Minibinder design against an Acidobacteriota DUF4214 domain-containing protein

Target: MKQIGNGVIVNQGNWQQQLEANKVAFSQAFVQRSRFTTAYPTSMAPATFVDQLFTKVGVTPSATDRNTAIGEFNNAADISDVAARGRALRDVAENASLQQQELNRAFVLMQYFGYLRRDPNGGQDTDYTGYDFWLTKLNQFNGNFINAEMVKAFIESSEYRGRF

Starting binder, 86 residues: MSKLEAILEQIQFFGDQFIYYAIVDDEESLEELLKEVEKTSKEIIKALEEDEETDPDDIKLVKKEFKKLIKLIKEYLKKLRKKRKQ

The two are predicted to dock like this:
Amino acid sequence: MKQIGNGVIVNQGNWQQQLEANKVAFSQAFVQRSRFTTAYPTSMAPATFVDQLFTKVGVTPSATDRNTAIGEFNNAADISDVAARGRALRDVAENASLQQQELNRAFVLMQYFGYLRRDPNGGQDTDYTGYDFWLTKLNQFNGNFINAEMVKAFIESSEYRGRF
Amino acid sequence: MSKLEAILEQIQFFGDQFIYYAIVDDEESLEELLKEVEKTSKEIIKALEEDEETDPDDIKLVKKEFKKLIKLIKEYLKKLRKKRKQ
């Protein structure tokens, strides 16, 4: 528990940045493992690489999600680029994982906003790092149109603010 | 930052690791991941149940999410073991 709930794992107020760095490092190391390069050679065209990854994980991506993953190679010097392959792998893996977690993220965000609205000072909405964190995650969660639109409507609704 | 948010982020990271290992059918890493997820879920749920301020609905949600991930890993391992026997 202390690794997750009360900040032993969470670095001193910047745990989101440290988690992000860890995810980047893990994905870059993973695409260099021989088991991975044997299954997904560095000579694969980016679209083939991405399409095979999505097929393997059993996800039919939206055109936007597919183009995002392929687009990770746009600024790479060549198709074998470790960082580009790592970002593309991560786009695919997080898509599959996020589909599983989609309802829970919407629920947490709605509960967090309900919690904030009990506070009568509207200025605290702009000072809350948890609110900004979840708004950033919502924007990254583009593939869930219904939940994203619902949460944006709650954030911007004067009726919602007036109820709490 | 809510305690629930941090727990759900950890579950998501476990889910990412499951997907990484499944992409290359790394059975040994999946078995190790399953053990770590099962251990961590028990520790987290125990801590939540011992905290009098924890909303019981949050405990129910965390249990549900860990159970779903554990089931996914177990089912994928079963699939890999079946392929190996053929």

The site is a largely helical surface of the target, and the binder meets it mainly through helix 1. Binder I19, Y20, Y21, I23 and V24 cover a hydrophobic patch that includes target F26, F30, F36, L53, V57, L89 and A93. In the loop that follows, binder D25 and D26 form salt bridges with target K56 and R35.

All structures and outcomes here are computed, so every statement about binding is a prediction, not a measurement. Each trial mutates the parent, the best binder so far, and is compared with it.

Trial 1. I44L and L61S leave the modelled interface about level. Binder I44, in helix 2, rests against target I4, and leucine does not hold that contact. Position 61, in helix 3, has no steady partner as leucine or serine. The pose shifts, but the parent stays.

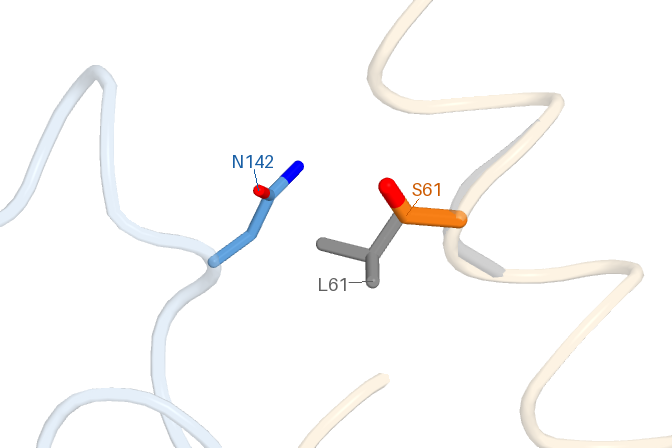
L61S near target N142, with the old binder laid onto the new pose, the old side chain gray, the new one orange and target residues blue. Here and below, any dashes link polar atoms that lie close in one sampled model; the text counts only contacts that most of the models share.

Trial 2. With G15D, I23G and V24H, the modelled interface deteriorates. The variant cannot be placed reliably, so its contacts are unknown. In the parent, binder G15 grazes target S97, I23 lies against target Y40, L53 and V57, and V24 against target F30, R35 and F36. Removing one hydrophobic side chain and making its neighbor larger and polar plausibly spoils this packing, though the new charge may also contribute. The mutations are dropped.

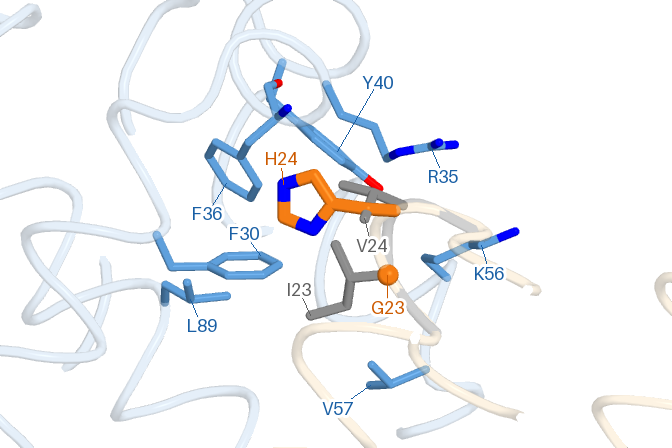
I23G and V24H laid onto the parent's pose, among target F30, R35, F36, Y40 and V57.

Trial 3. S2E brings a large predicted gain. Serine, at the start of helix 1, has no lasting target contact, whereas glutamate lies against target W15 and hydrogen-bonds to it. The longer side chain can reach the indole ring, and its carboxylate suits the ring's NH donor. The pose shifts, bringing binder E5 onto target W15 and binder M1 onto target Y112. This new anchor probably explains the gain, and the variant becomes the parent.

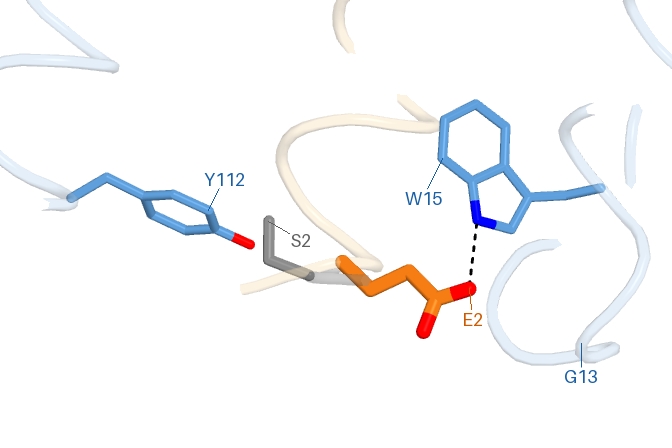
S2E with target G13, W15 and Y112, the old binder laid onto the new pose.

Trial 4. Q12S and K68D improve the modelled interface. Binder Q12, in helix 1, had rested on target L98, and K68, in helix 3, had brushed target Q100 and N104. Neither replacement has a steady partner. As the pose moves, binder E9 gains target L19, binder M1 leaves target Y112, and binder L4 and L8 leave target V108. These contacts do not readily explain the gain. Both mutations carry forward.

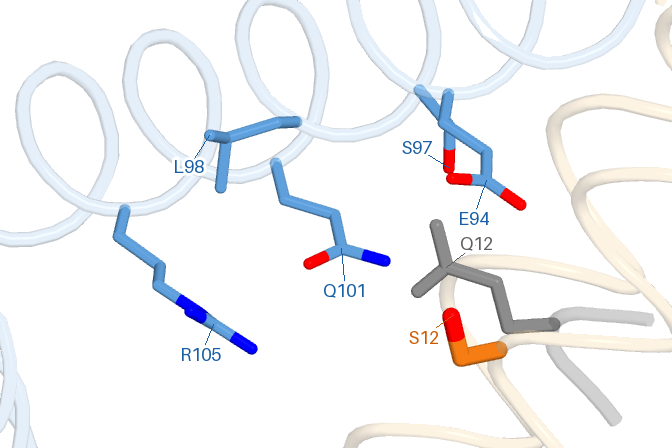
Q12S with target E94, S97, L98, Q101 and R105.

Trial 5. F13Y and K64R give a predicted loss. Binder F13, in helix 1, sits against target L19, N22, K23 and F26, while tyrosine keeps only L19 and K23. In helix 3, arginine rests on target V108, which lysine only skimmed. The pose shifts, separating binder E2 from target W15 and binder E9 from target L19 and K23. Looser seating of helix 1 may be the cost, but either mutation could cause it. The parent is unchanged.

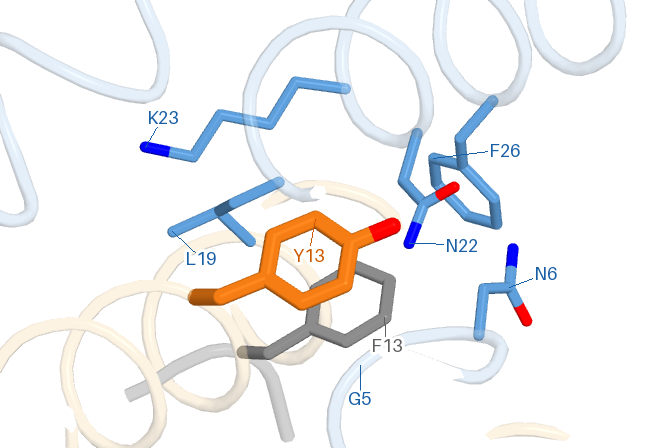
F13Y with target L19, N22, K23 and F26.

Trial 6. K3E yields a predicted gain. Lysine at this helix 1 position makes no steady contact, while glutamate settles against target V10, in a loop. That added packing may help, as may a negative charge at the N-terminal end of a helix, where it complements the helix dipole. E3 joins the parent.

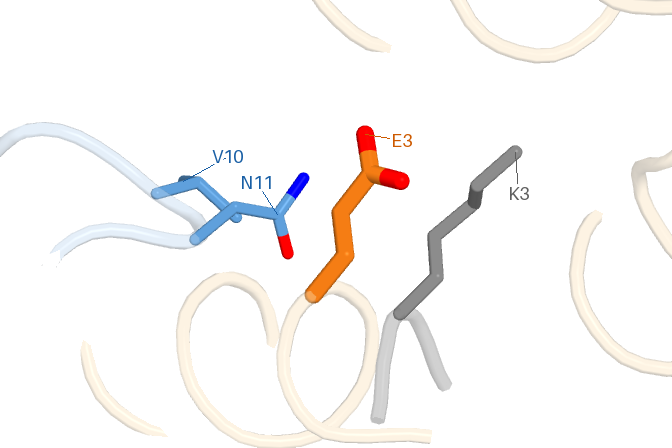
K3E beside target V10 and N11.

Trial 7. After E9G, G15S and T40S, the modelled interface improves. Glycine 9 gives up the glutamate's packing against target W15 and L19 and its salt bridge to target K23, retaining only faint contact with L19 and K23. Serine 15, also in helix 1, adds a hydrogen bond to target S97, and serine 40, in helix 2, just reaches target I4. The new hydrogen bond may help, but no mutation is tested alone. All three are kept.

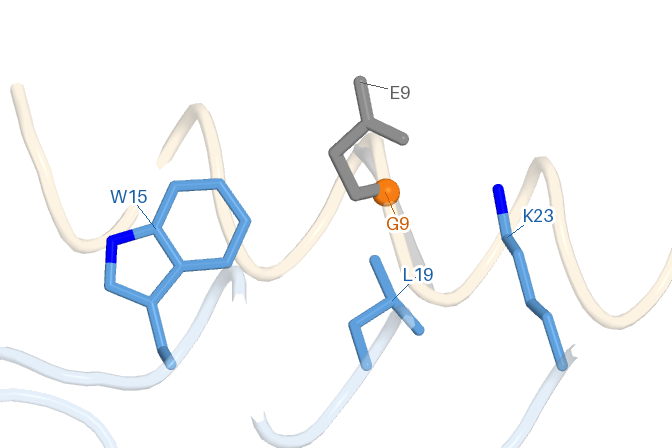
E9G with target W15, L19 and K23.

Trial 8. E2L, I19Q and V24A produce a predicted loss. Leucine 2 leaves target W15 for V10 and a backbone hydrogen bond with N11. Glutamine 19 stays on target A93 and trades S97 for A96, putting a polar group beside nonpolar residues. Alanine 24 keeps target R35 but no longer reaches F36. Binder D16 gains contacts with target E94 and S97, while binder E3 loses target K2 and V10. The lost tryptophan anchor and thinner hydrophobic packing are both plausible causes. None of the mutations is retained.

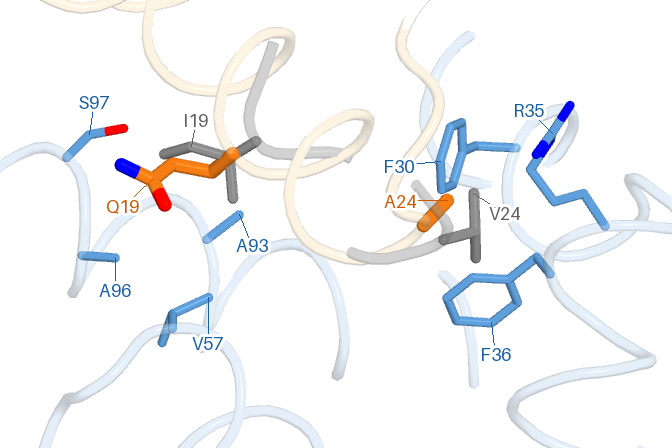
I19Q and V24A with target F30, R35, F36, A93, A96 and S97.

Trial 9. I44T makes no appreciable difference to the prediction. Isoleucine and threonine both only graze target I4, so polarity seems to matter little at this edge of the interface. Binder E3 also loses its salt bridge to target K2 without evident cost. The parent stands.

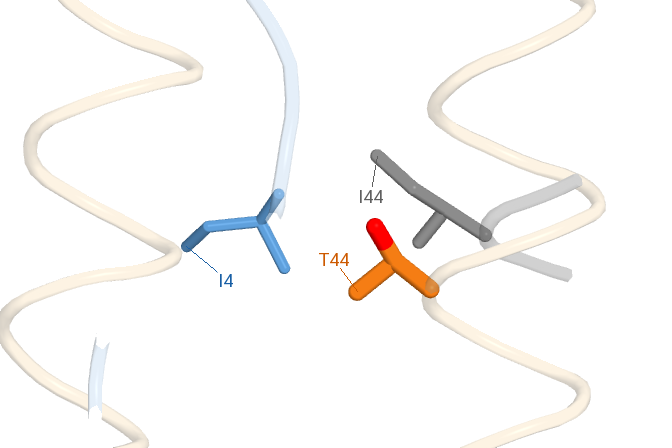
I44T beside target I4.

Trial 10. With E3S, Q10W and F13L, the modelled interface deteriorates sharply. Serine 3 loses the glutamate's contacts with target K2 and V10. Tryptophan 10 lies on target G5, where glutamine lay on I4. Leucine 13 holds target L19 but gives up N22, K23 and F26, which the aromatic ring had spanned. The pose shifts, and binder E2 and E5 both leave target W15. New hydrogen bonds from binder S12 and D16 to target Q101 and S97 apparently cannot make up for this. The variant is set aside.

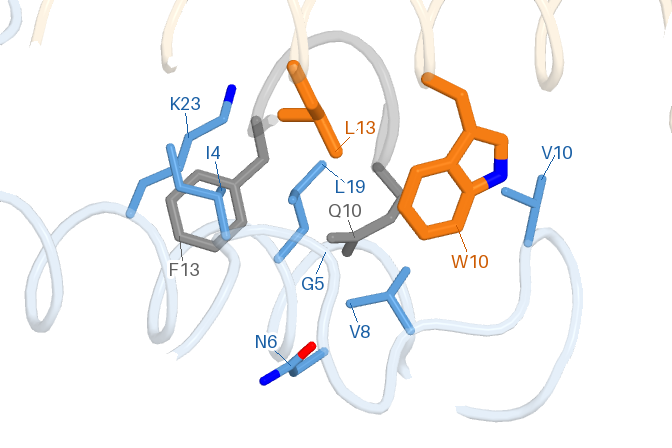
F13L and Q10W with target I4, G5, V10, L19 and K23.

Trial 11. E5I causes a large predicted loss. Isoleucine lies against target W15 just as glutamate did, yet at the far end of helix 1, binder Y21 loses its packing and hydrogen bond with target R33. The local contacts do not explain so large an effect. Losing the charge or adding a β-branched side chain might subtly alter how the helix sits. E5 stays.

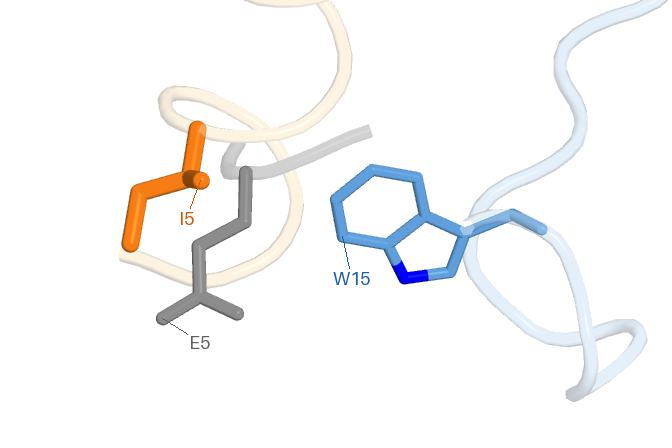
E5I against target W15.

Trial 12. Y20A improves the modelled interface. Tyrosine, in helix 1, touches target F26, S27, F30, L89 and A93, and alanine keeps just the two phenylalanines. Meanwhile binder S12 gains a hydrogen bond to target K23, and binder D16 forms a salt bridge with that lysine and rests against target E94. The bulky ring may have kept the helix from settling, so that a small, helix-favoring residue fits better. This variant becomes the parent.

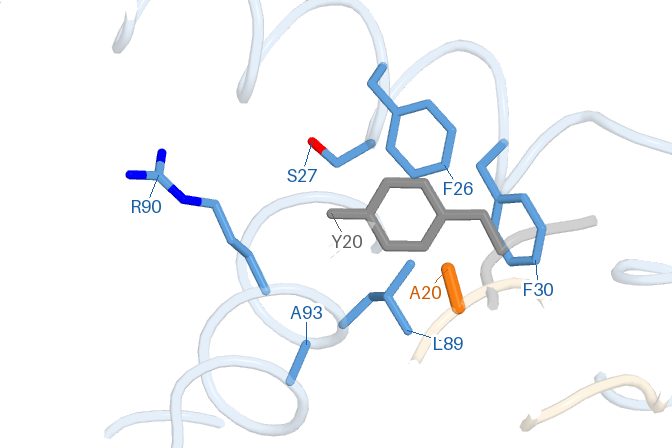
Y20A with target F26, S27, F30, L89 and A93.

Trial 13. I7V, F13Y and D16V, all in helix 1, lead to a predicted loss. Valine 7 gives up a faint contact with target I4. Tyrosine 13 hydrogen-bonds to the backbone of target N22 and keeps K23 and F26, but leaves L19. Valine 16 removes a like-charge pairing with target E94, along with the salt bridge to target K23. The pose shifts and binder S12 loses that lysine too, while binder S15 gains a hydrogen bond to target S97. Leaving the lysine without these partners may outweigh the gains. The parent is retained.

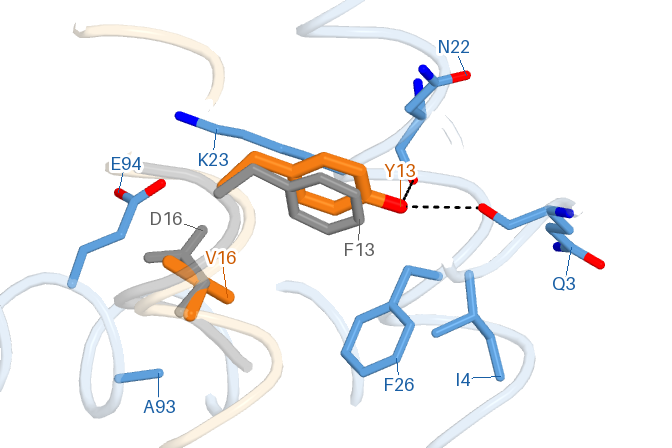
F13Y and D16V with target N22, K23, F26 and E94.

Trial 14. F18W leaves the prediction essentially unchanged. Phenylalanine, in helix 1, is barely within reach of target E102, and tryptophan donates a hydrogen bond to it. In helix 3, binder K71 gains target L109 while binder E75 loses its packing against target Y128. These changes may cancel out, and the mutation is not adopted.

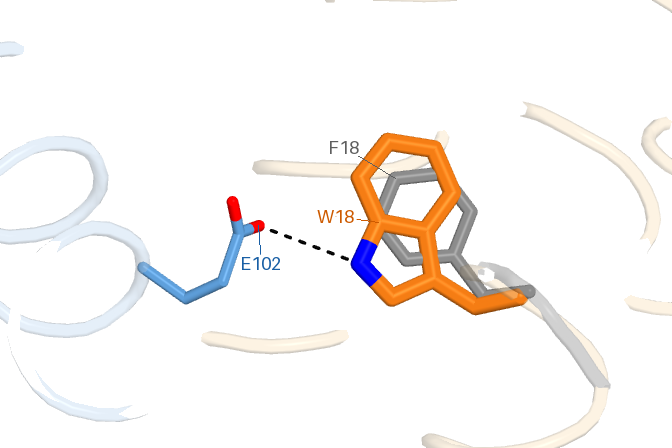
F18W beside target E102.

Trial 15. I44V gives neither a predicted gain nor a loss. The shorter side chain lets go of target I4, and binder K71 leaves target F113. As with leucine and threonine, the position appears tolerant. The parent stays.

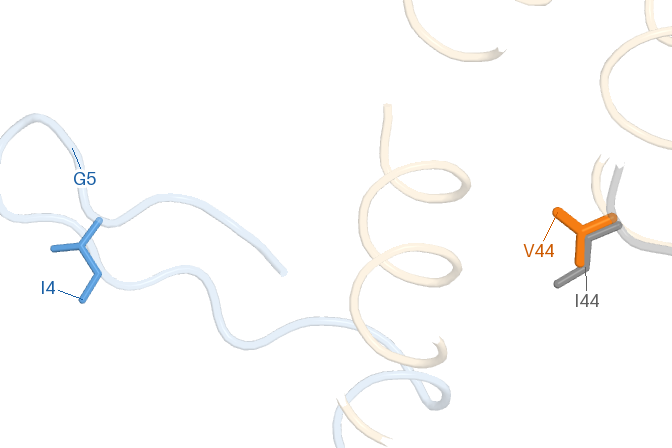
I44V near target I4 and G5.

The best design comes from trial 12 and carries S2E, K3E, E9G, Q12S, G15S, Y20A, T40S and K68D. Its modelled interface is confident and greatly improved over the start.

Final binder: MEELEAILGQISFFSDQFIAYAIVDDEESLEELLKEVEKSSKEIIKALEEDEETDPDDIKLVKKEFKDLIKLIKEYLKKLRKKRKQ

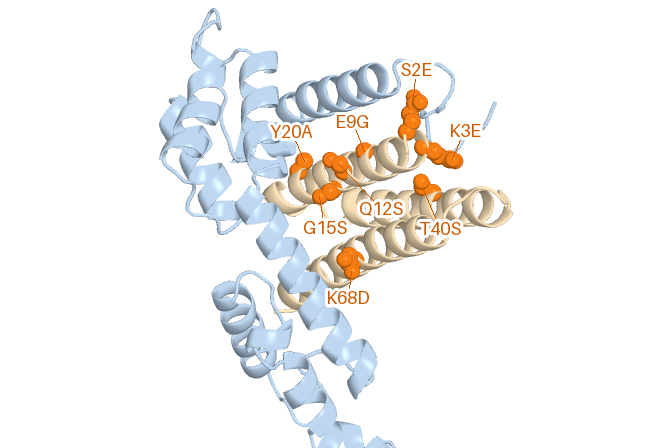
The final complex, with the target pale blue, the binder pale orange and side chains that differ from the start as orange spheres.

The predictions favor a first helix anchored at both ends. At its N-terminus, they favor glutamates at binder positions 2, 3 and 5, against target V10 and W15, each supported by a single-mutation trial. In the middle, they favor a small residue at position 20 against target F26 and F30. Binder F13 spans target L19 to F26, and binder S12 and D16 offer polar partners to target K23. Hydrophobic binder I19, I23 and V24 cover the patch around target A93, V57 and F36. The evidence for positions 12, 13, 16, 19, 23 and 24 comes only from combined mutations.

The final model also places binder Y21 on target F26, F30 and R33, and pairs binder D25 and D26 with target K56, R33 and R35. Helix 3 lies along target A106, L109, M110 and F113, and binder K78 forms a salt bridge with target D119. These contacts are largely untested, while position 44 accepts every replacement tried.

The predictions argue against isoleucine at position 5 and tyrosine at 20. More tentatively, they disfavor replacing binder F13, removing the charge at 16, or making 19, 23 and 24 smaller or more polar.